Biochemist: The target is single-stranded DNA-binding protein from Acetobacter: MPSVHVLTGHIGKNPEVHTFESGKQKASFSVAVNAGYMKDGEWQDETDWHDVVTFSPELIEKLTANPVKGRLVQVTGPLKPRKYTKQGESSPRTSWETIAFSRASVVFLGGKNTENDGGDNAG

The starting minibinder is: DNDKRPFIEIVFTAILKDGRIVDATYIFDKHTNTGTLDMRAKDGGDLDYDDMAQVFEVYAEIVEKAYN

In silico complex, binder last:
């Protein structure tokens, strides 16, 4: 019975795309997930960063058609461990990646800001 | 005491292009902004990534509405 991970957060930077010799592509990006909590009646802000990887051409097209940095998204896919060894270390480390394998694995949320009055930004 | 958990649970059904029926349970923890989507074919058969992608399309519409 398959079970997949779901996360909601903001894309950190526009995805990085790598093209292999075969012509196949991989895209990767990070999502900032707000995992804040209440402590003694006070909200504590906390951000967890999640790595997302896709090999889906349809999803890569969706992610690169327009800039997506800062967009609120929900990502759905299996969590896969990735082992690596930092330069200068002898012991491997583990990081986790969410594999977004289809176009629907990334859903953009709340993306309609075109009617906003742009002359009154706090800026 | 009361089972008041800080998460969202949505149970839904998806019908695949080949007519198979998939029962799905979405559970999401609002504290961590993470969750799971569990999927089970009603006939007990296996779901490949293409089957799951079809379920994800149904799920995506539900999620967009919940976050609107």
């Amino acid at each position: 019975m398959p079970s997949v991970h779901v996360l909601t957060g903001h894309i950190g930077k526009n995805p990085e795309v790598h093209t292999f010799e075969s012509g196949k592509q991989k895209a990767s990006f990070s999502v900032a997930v707000n995992a804040g909590y209440m402590k003694d009646g006070e909200w504590q802000d906390e951000t967890d960063w999640h790595d997302v990887v896709t090999f889906s051409p349809e999803l890569i097209e969706k992610l690169t058609a327009n800039p997506v940095k800062g967009r609120l998204v929900q990502v759905t896919g299996p969590l896969k461990p990735r082992k690596y060894t930092k330069q200068g270390e002898s012991s491997p480390r583990t990081s986790w990646e969410t594999i977004a394998f289809s176009r629907a694995s990334v859903v953009f949320l709340g993306g309609k800001n075109t009617e906003n009055d742009g002359g009154d930004n706090a800026g | 005491d009361n089972d008041k958990r800080p998460f969202i649970e949505i149970v839904f059904t998806a019908i695949l292009k080949d007519g198979r029926i998939v029962d799905a349970t979405y559970i999401f923890d609002k504290h961590t902004n993470t969750g799971t989507l569990d999927m089970r074919a009603k006939d007990g058969g296996d779901l490949d990534y293409d089957d799951m992608a079809q379920v994800f399309e149904v799920y995506a519409e539900i999620v967009e509405k919940a976050y609107n």

The complexes are modelled and the binding outcomes predicted from them; neither is measured.

In the first round, would the binder mutation D38N make it bind less well than the starting parent?

Structural biologist: No, it is predicted to bind about as well, so the parent stays. On the binder's third strand, D38 hydrogen-bonds to target S3, and asparagine does the same. The negative charge seems unnecessary for that interaction.

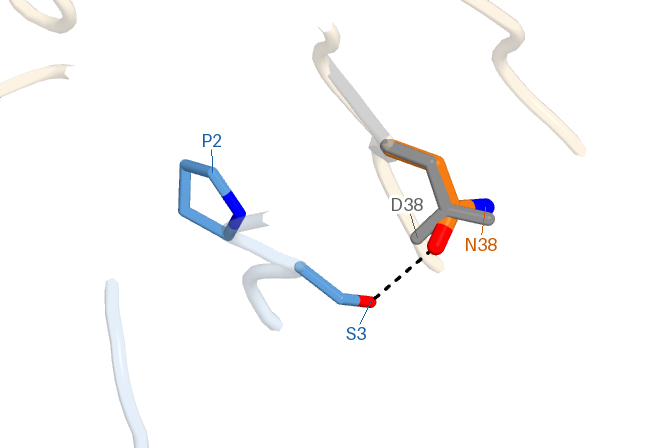
D38N beside target P2 and S3, with the old side chain gray, the new one orange and target residues blue. Dashes in these pictures mark polar contacts in a single prediction; a bond that most other predictions lack is treated as absent in the text.

Biochemist: What does A53L do to affinity?

Structural biologist: It sharply reduces predicted affinity and is dropped. A53, in the binder's helix, only grazes target F101, S102 and A104. With leucine, the complex has no reliable modelled arrangement. A larger side chain may not fit there, though I have no new contacts to confirm that.

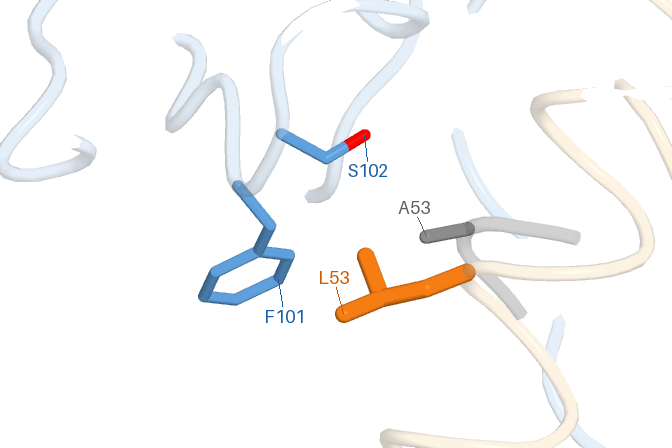
A53L with target F101 and S102.

Biochemist: Does T36L retain, exceed or fall short of the parent's binding?

Structural biologist: It falls short in the prediction, so threonine stays. On the binder's third strand, T36 brushes target S3, V4 and V6, while leucine brushes V4, H5 and V6. Binder M39 also loses its packing against target P2. Threonine's branched side chain suits a strand, so replacing it may subtly shift this one.

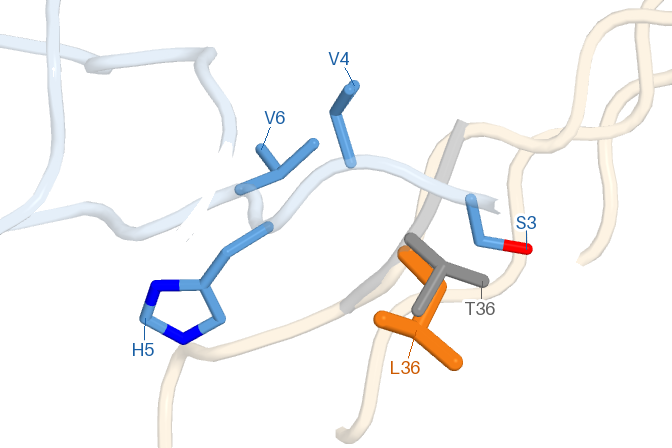
T36L alongside target S3, V4, H5 and V6.

Biochemist: Which describes Y59F, a stronger binder than the parent or a weaker one?

Structural biologist: A stronger one, as predicted, and it becomes the parent. In the binder's helix, Y59 hydrogen-bonds to target Q74 and rests against T76. Phenylalanine lacks the hydroxyl and packs against target V6 and Q74, while binder F28 loses contact with target V6. I infer that a nonpolar ring suits this spot because the hydrogen bond doesn't repay the cost of taking a hydroxyl out of water.

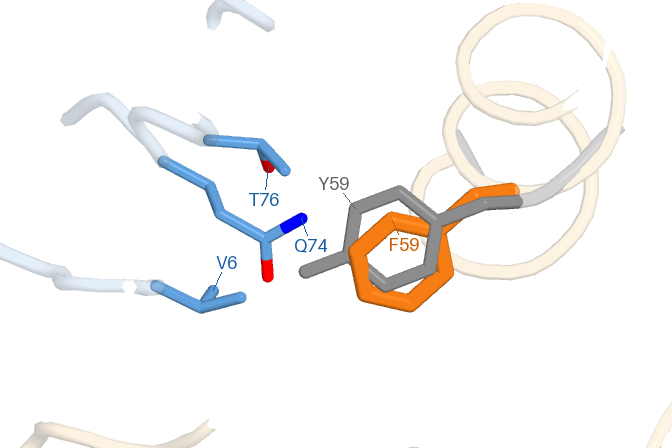
Y59F with target V6, Q74 and T76.

Biochemist: Would L37H bind less well than that parent?

Structural biologist: Yes, it is expected to bind far less well, and is discarded. L37, on the binder's third strand, makes a backbone hydrogen bond with target V4 and packs against it. Histidine preserves both and reaches target T76, but binder M39 loses target V4, and binder F59 loses target V6. A polar ring probably disturbs this hydrophobic cluster even though the backbone pairing survives.

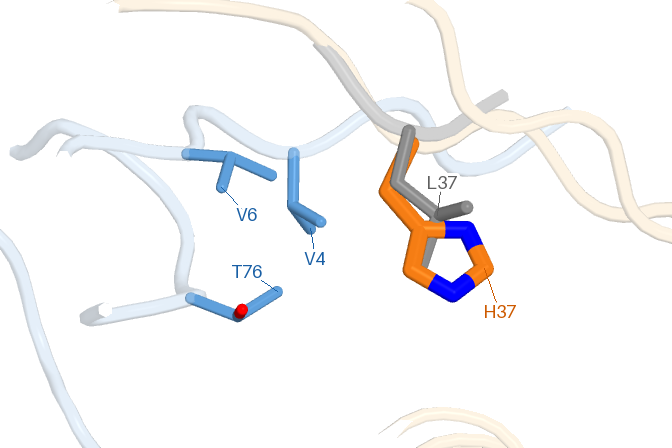
L37H near target V4, V6 and T76.

Biochemist: How does F28L affect affinity?

Structural biologist: It leaves predicted affinity about the same, and the parent is unchanged. F28, on the binder's second strand, lies against target T8. Leucine has no persistent target contact, while binder V63 gains one with target L109. The ring appears dispensable, or its loss is offset.

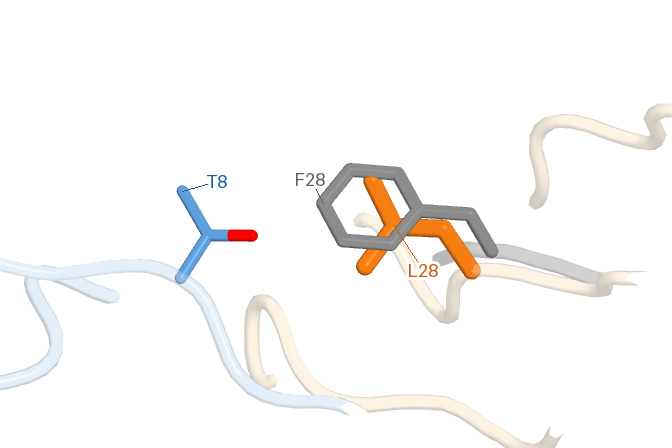
F28L beside target T8.

Biochemist: Does N2V+L37Y+L47Y+Y67S match, exceed or fall short of the parent?

Structural biologist: Its predicted binding falls far short, so none is kept. In the parent, binder L37 pairs with target V4, binder loop residue L47 meets target P2, and binder helix residue Y67 covers target L72 and L109. Binder N2, in a loop, has no lasting contact. The variant cannot be placed on the target with confidence. Crowding at binder position 37 or lost packing at 67 could contribute, but neither is isolated.

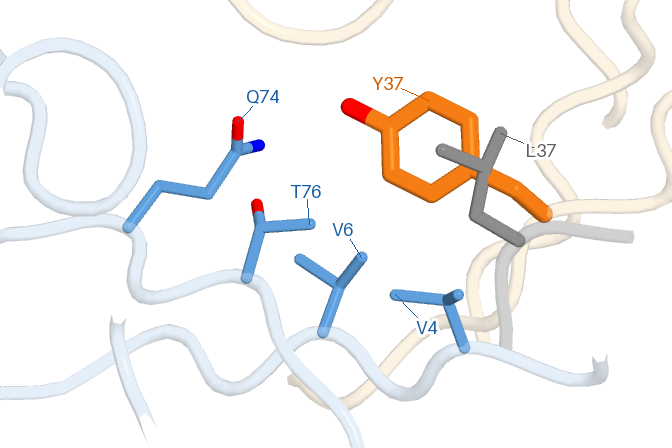
L37Y with target V4, V6, Q74 and T76.

Biochemist: Is F56Y a stronger binder than the parent, or a weaker one?

Structural biologist: A weaker one in the model, so phenylalanine stays. From the binder's helix, F56 sits against target V4, T76, F101 and A104. Tyrosine touches the same residues, so the contacts alone don't explain it. Its hydroxyl may be costly to bury in this largely nonpolar patch.

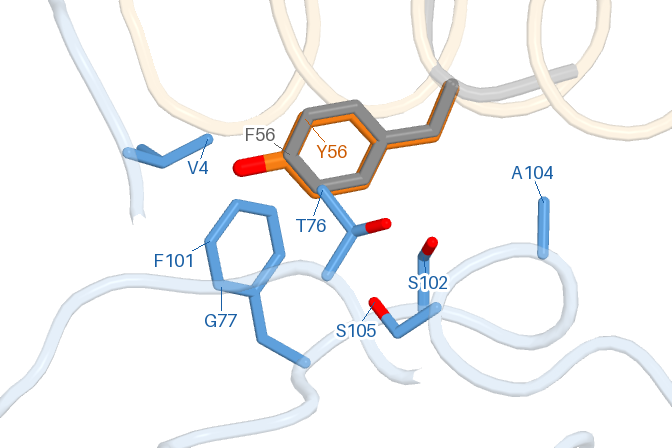
F56Y among target V4, T76, G77, F101, S102, A104 and S105.

Biochemist: Would G35S bind less well than the parent?

Structural biologist: Yes, predicted binding is weaker, and glycine is retained. G35, on the binder's third strand, hydrogen-bonds backbone to backbone with target V6. Serine keeps that bond and adds packing there, but target T8 loses both its contact with binder F28 and its backbone bond with binder N33. Even a small side chain may pry that end of the strand pairing apart.

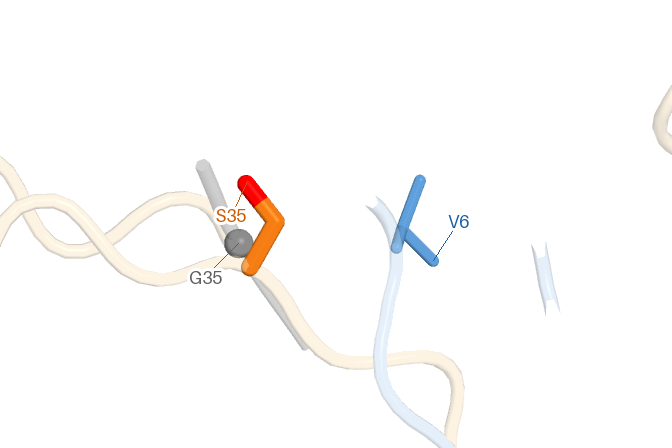
G35S next to target V6.

Biochemist: What does T34W+T36L+L37W+R40D do to affinity?

Structural biologist: It greatly reduces computed affinity, and the set is dropped. All lie on the binder's third strand. In the parent, T34 and T36 skim the target around V6, L37 pairs with target V4, and R40 leans on target M1. The variant has no dependable placement. T36L is already unfavorable alone, and bulky tryptophans may obstruct pairing, but I can't apportion the loss.

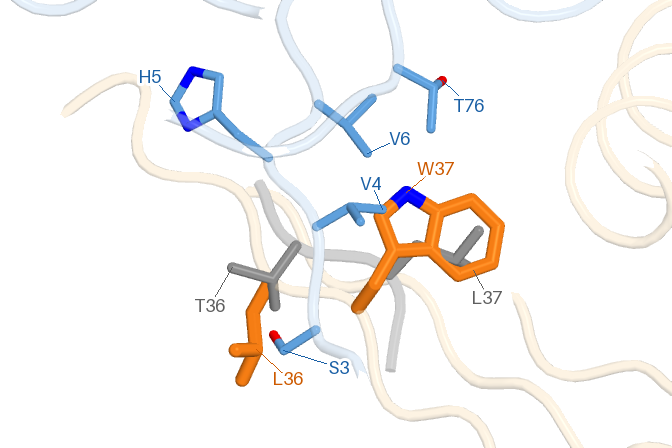
L37W and T36L with target S3, V4, H5, V6 and T76, the variant superimposed on the parent's pose.

Biochemist: Does T36I+L37V+F56L+E57V retain the parent's binding, exceed it or fall short?

Structural biologist: It is predicted to fall short, so the parent stands. Binder position 36 still touches only lightly. Binder V37 keeps the backbone bond to target V4 but loses the packing, and binder L56 keeps target T76 and F101 but loses V4 and A104. In the binder's helix, E57 rests on target A104, which valine hardly reaches.

Elsewhere, binder F28 and A53 gain target V6 and F101, respectively, but binder M39 and L47 stop packing against target P2, and binder F59 loses target V6. Together, the shorter side chains seem to underfill the interface.

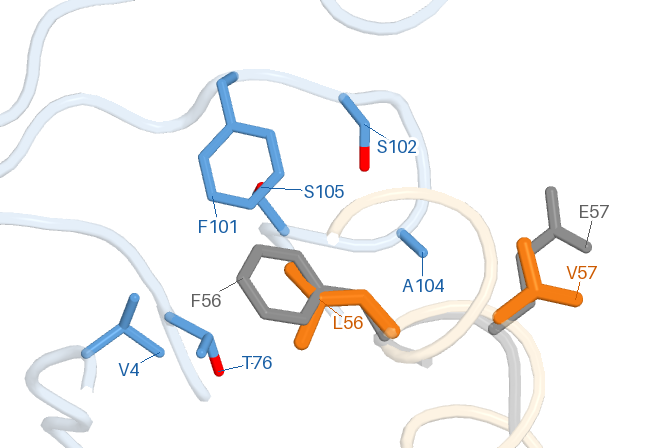
F56L and E57V with target V4, T76, F101, S102, A104 and S105.

Biochemist: Does N2G make a stronger binder or a weaker one?

Structural biologist: Neither; predicted binding is about equivalent, and it isn't carried forward. Neither residue at this binder loop position engages the target consistently, which fits the lack of effect.

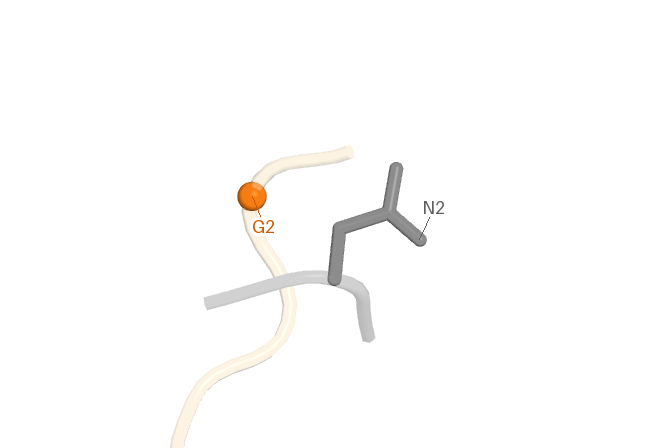
N2G with the parent superimposed on the new pose and no target residue near enough to draw.

Biochemist: Would F28Y+G35A+M39Q+A53Y bind less well than the parent?

Structural biologist: Yes, far less well by prediction, so it is set aside. In the parent, binder F28 contacts target T8, and binder G35 pairs with target V6. On that same third strand, M39 makes a backbone bond with target P2 and packs against P2 and V4. Binder A53 grazes target F101 and S102. No trustworthy arrangement emerges for the variant. Enlarging small residues and making M39 polar are plausible causes, inseparable here.

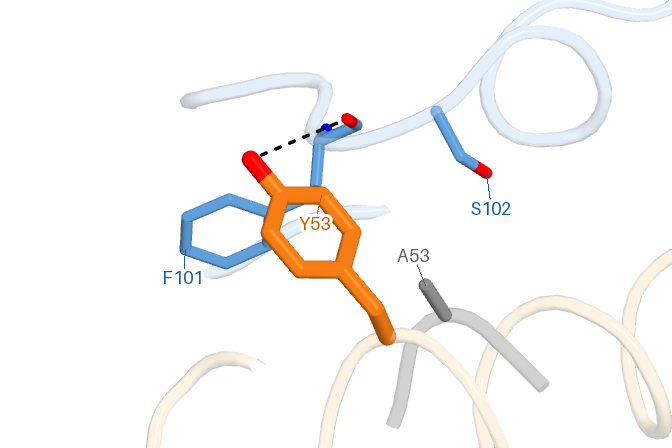
A53Y near target F101 and S102.

Biochemist: What happens to affinity with K4N+I15T+K17D+Y26F?

Structural biologist: Predicted affinity rises, and this becomes the parent. Binder positions 4 and 17, in loops, and 15, on the first strand, have no stable target contact before or after. On the binder's second strand, Y26 packs against target V6, as does F26. Removing a hydroxyl beside valine may help, as might the altered charge, but the contacts don't explain the gain and no single mutation can take credit.

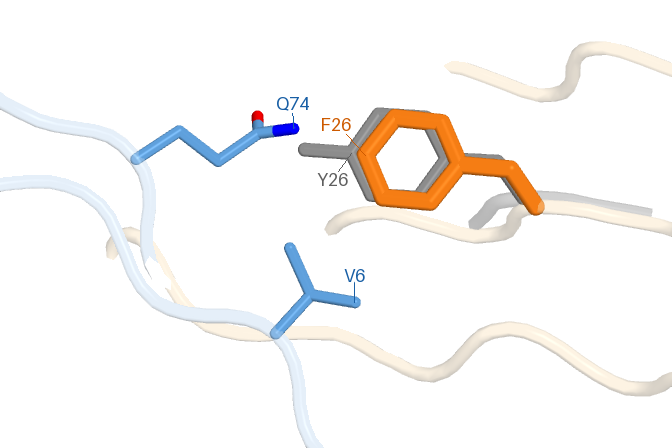
Y26F with target V6 and Q74.

Biochemist: Does T34W+L37I+F56I+A60N equal, exceed or fall short of this parent?

Structural biologist: Its modelled binding falls far short, and it is discarded. Binder W34 packs against target H5 and L7, which threonine only skims. Binder I37 keeps its interactions with target V4 and adds V6. In the binder's helix, A60 brushes target A104 and V107, whereas asparagine hydrogen-bonds to target Q74 and the A104 backbone and packs against V107. Binder Y49 also gains target P78.

However, binder I56 loses target V4, and binder F28, M39 and V63 lose packing against target T8, P2 and Q74, respectively. The new contacts apparently cannot make up for disturbing the existing fit.

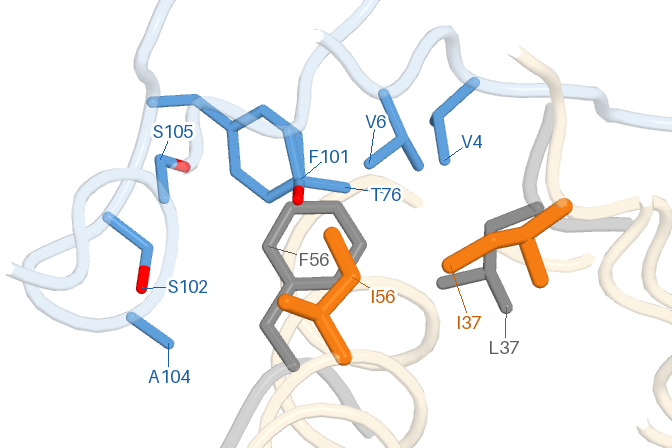
F56I and L37I with target V4, V6, T76, F101, S102, A104 and S105.

Biochemist: Which describes K30R+R40E+F59L+E64K, stronger or weaker?

Structural biologist: Weaker, according to the prediction, so the parent stays. Binder loop position 30 has no regular target contact either way. Despite their charge reversals, binder E40 still meets target M1, and binder K64, in the helix, still meets target V107. Binder F59 packs against target V6, Q74 and T76, while leucine only grazes the latter two. Losing the ring is a likely contributor, though charge effects can't be excluded.

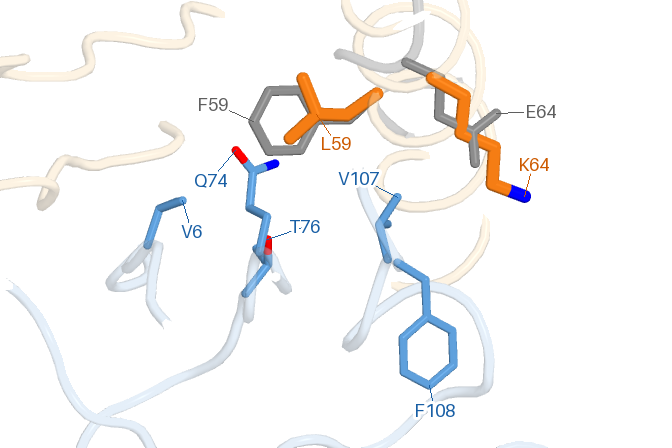
F59L and E64K with target V6, Q74, T76, V107 and F108.

Biochemist: Which design comes out best overall?

Structural biologist: The one carrying K4N+I15T+K17D+Y26F+Y59F. It is predicted to bind far better than the starting design, with a confidently modelled interface.

Its sequence is: DNDNRPFIEIVFTATLDDGRIVDATFIFDKHTNTGTLDMRAKDGGDLDYDDMAQVFEVFAEIVEKAYN

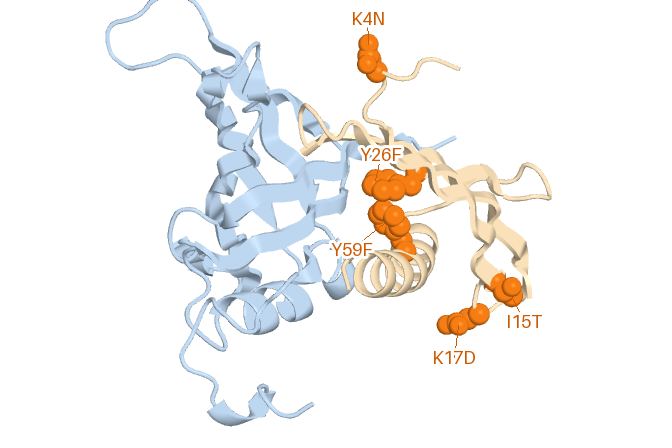
The whole final complex, with the target pale blue, the binder pale orange and side chains that differ from the start as orange spheres.

Biochemist: What does this target want from a binder?

Structural biologist: The predictions favor a paired strand backed by hydrophobic packing. Binder N33, G35, L37 and M39 make backbone bonds to target T8, V6, V4 and P2, respectively. Along that binder strand, they favor glycine at 35, threonine at 36 and leucine at 37, while aspartate or asparagine serves at 38.

In the binder's helix, they favor phenylalanine over tyrosine at 56 and 59, covering target V4, V6, Q74, T76, F101 and A104, and a small residue at 53. Binder F26 fits that nonpolar pattern, though its own contribution is unresolved. Binder L47, Y49, M52 and Y67 extend the packing over target P2, F101, L72 and L109, but none is varied alone.

The predictions argue against adding bulk at binder positions 35 or 53, or polar groups at 37 or 56. Less certainly, since those changes come in combinations, they also argue against shrinking the side chains at 37, 56 and 59, and against gaining new contacts at the expense of the central packing.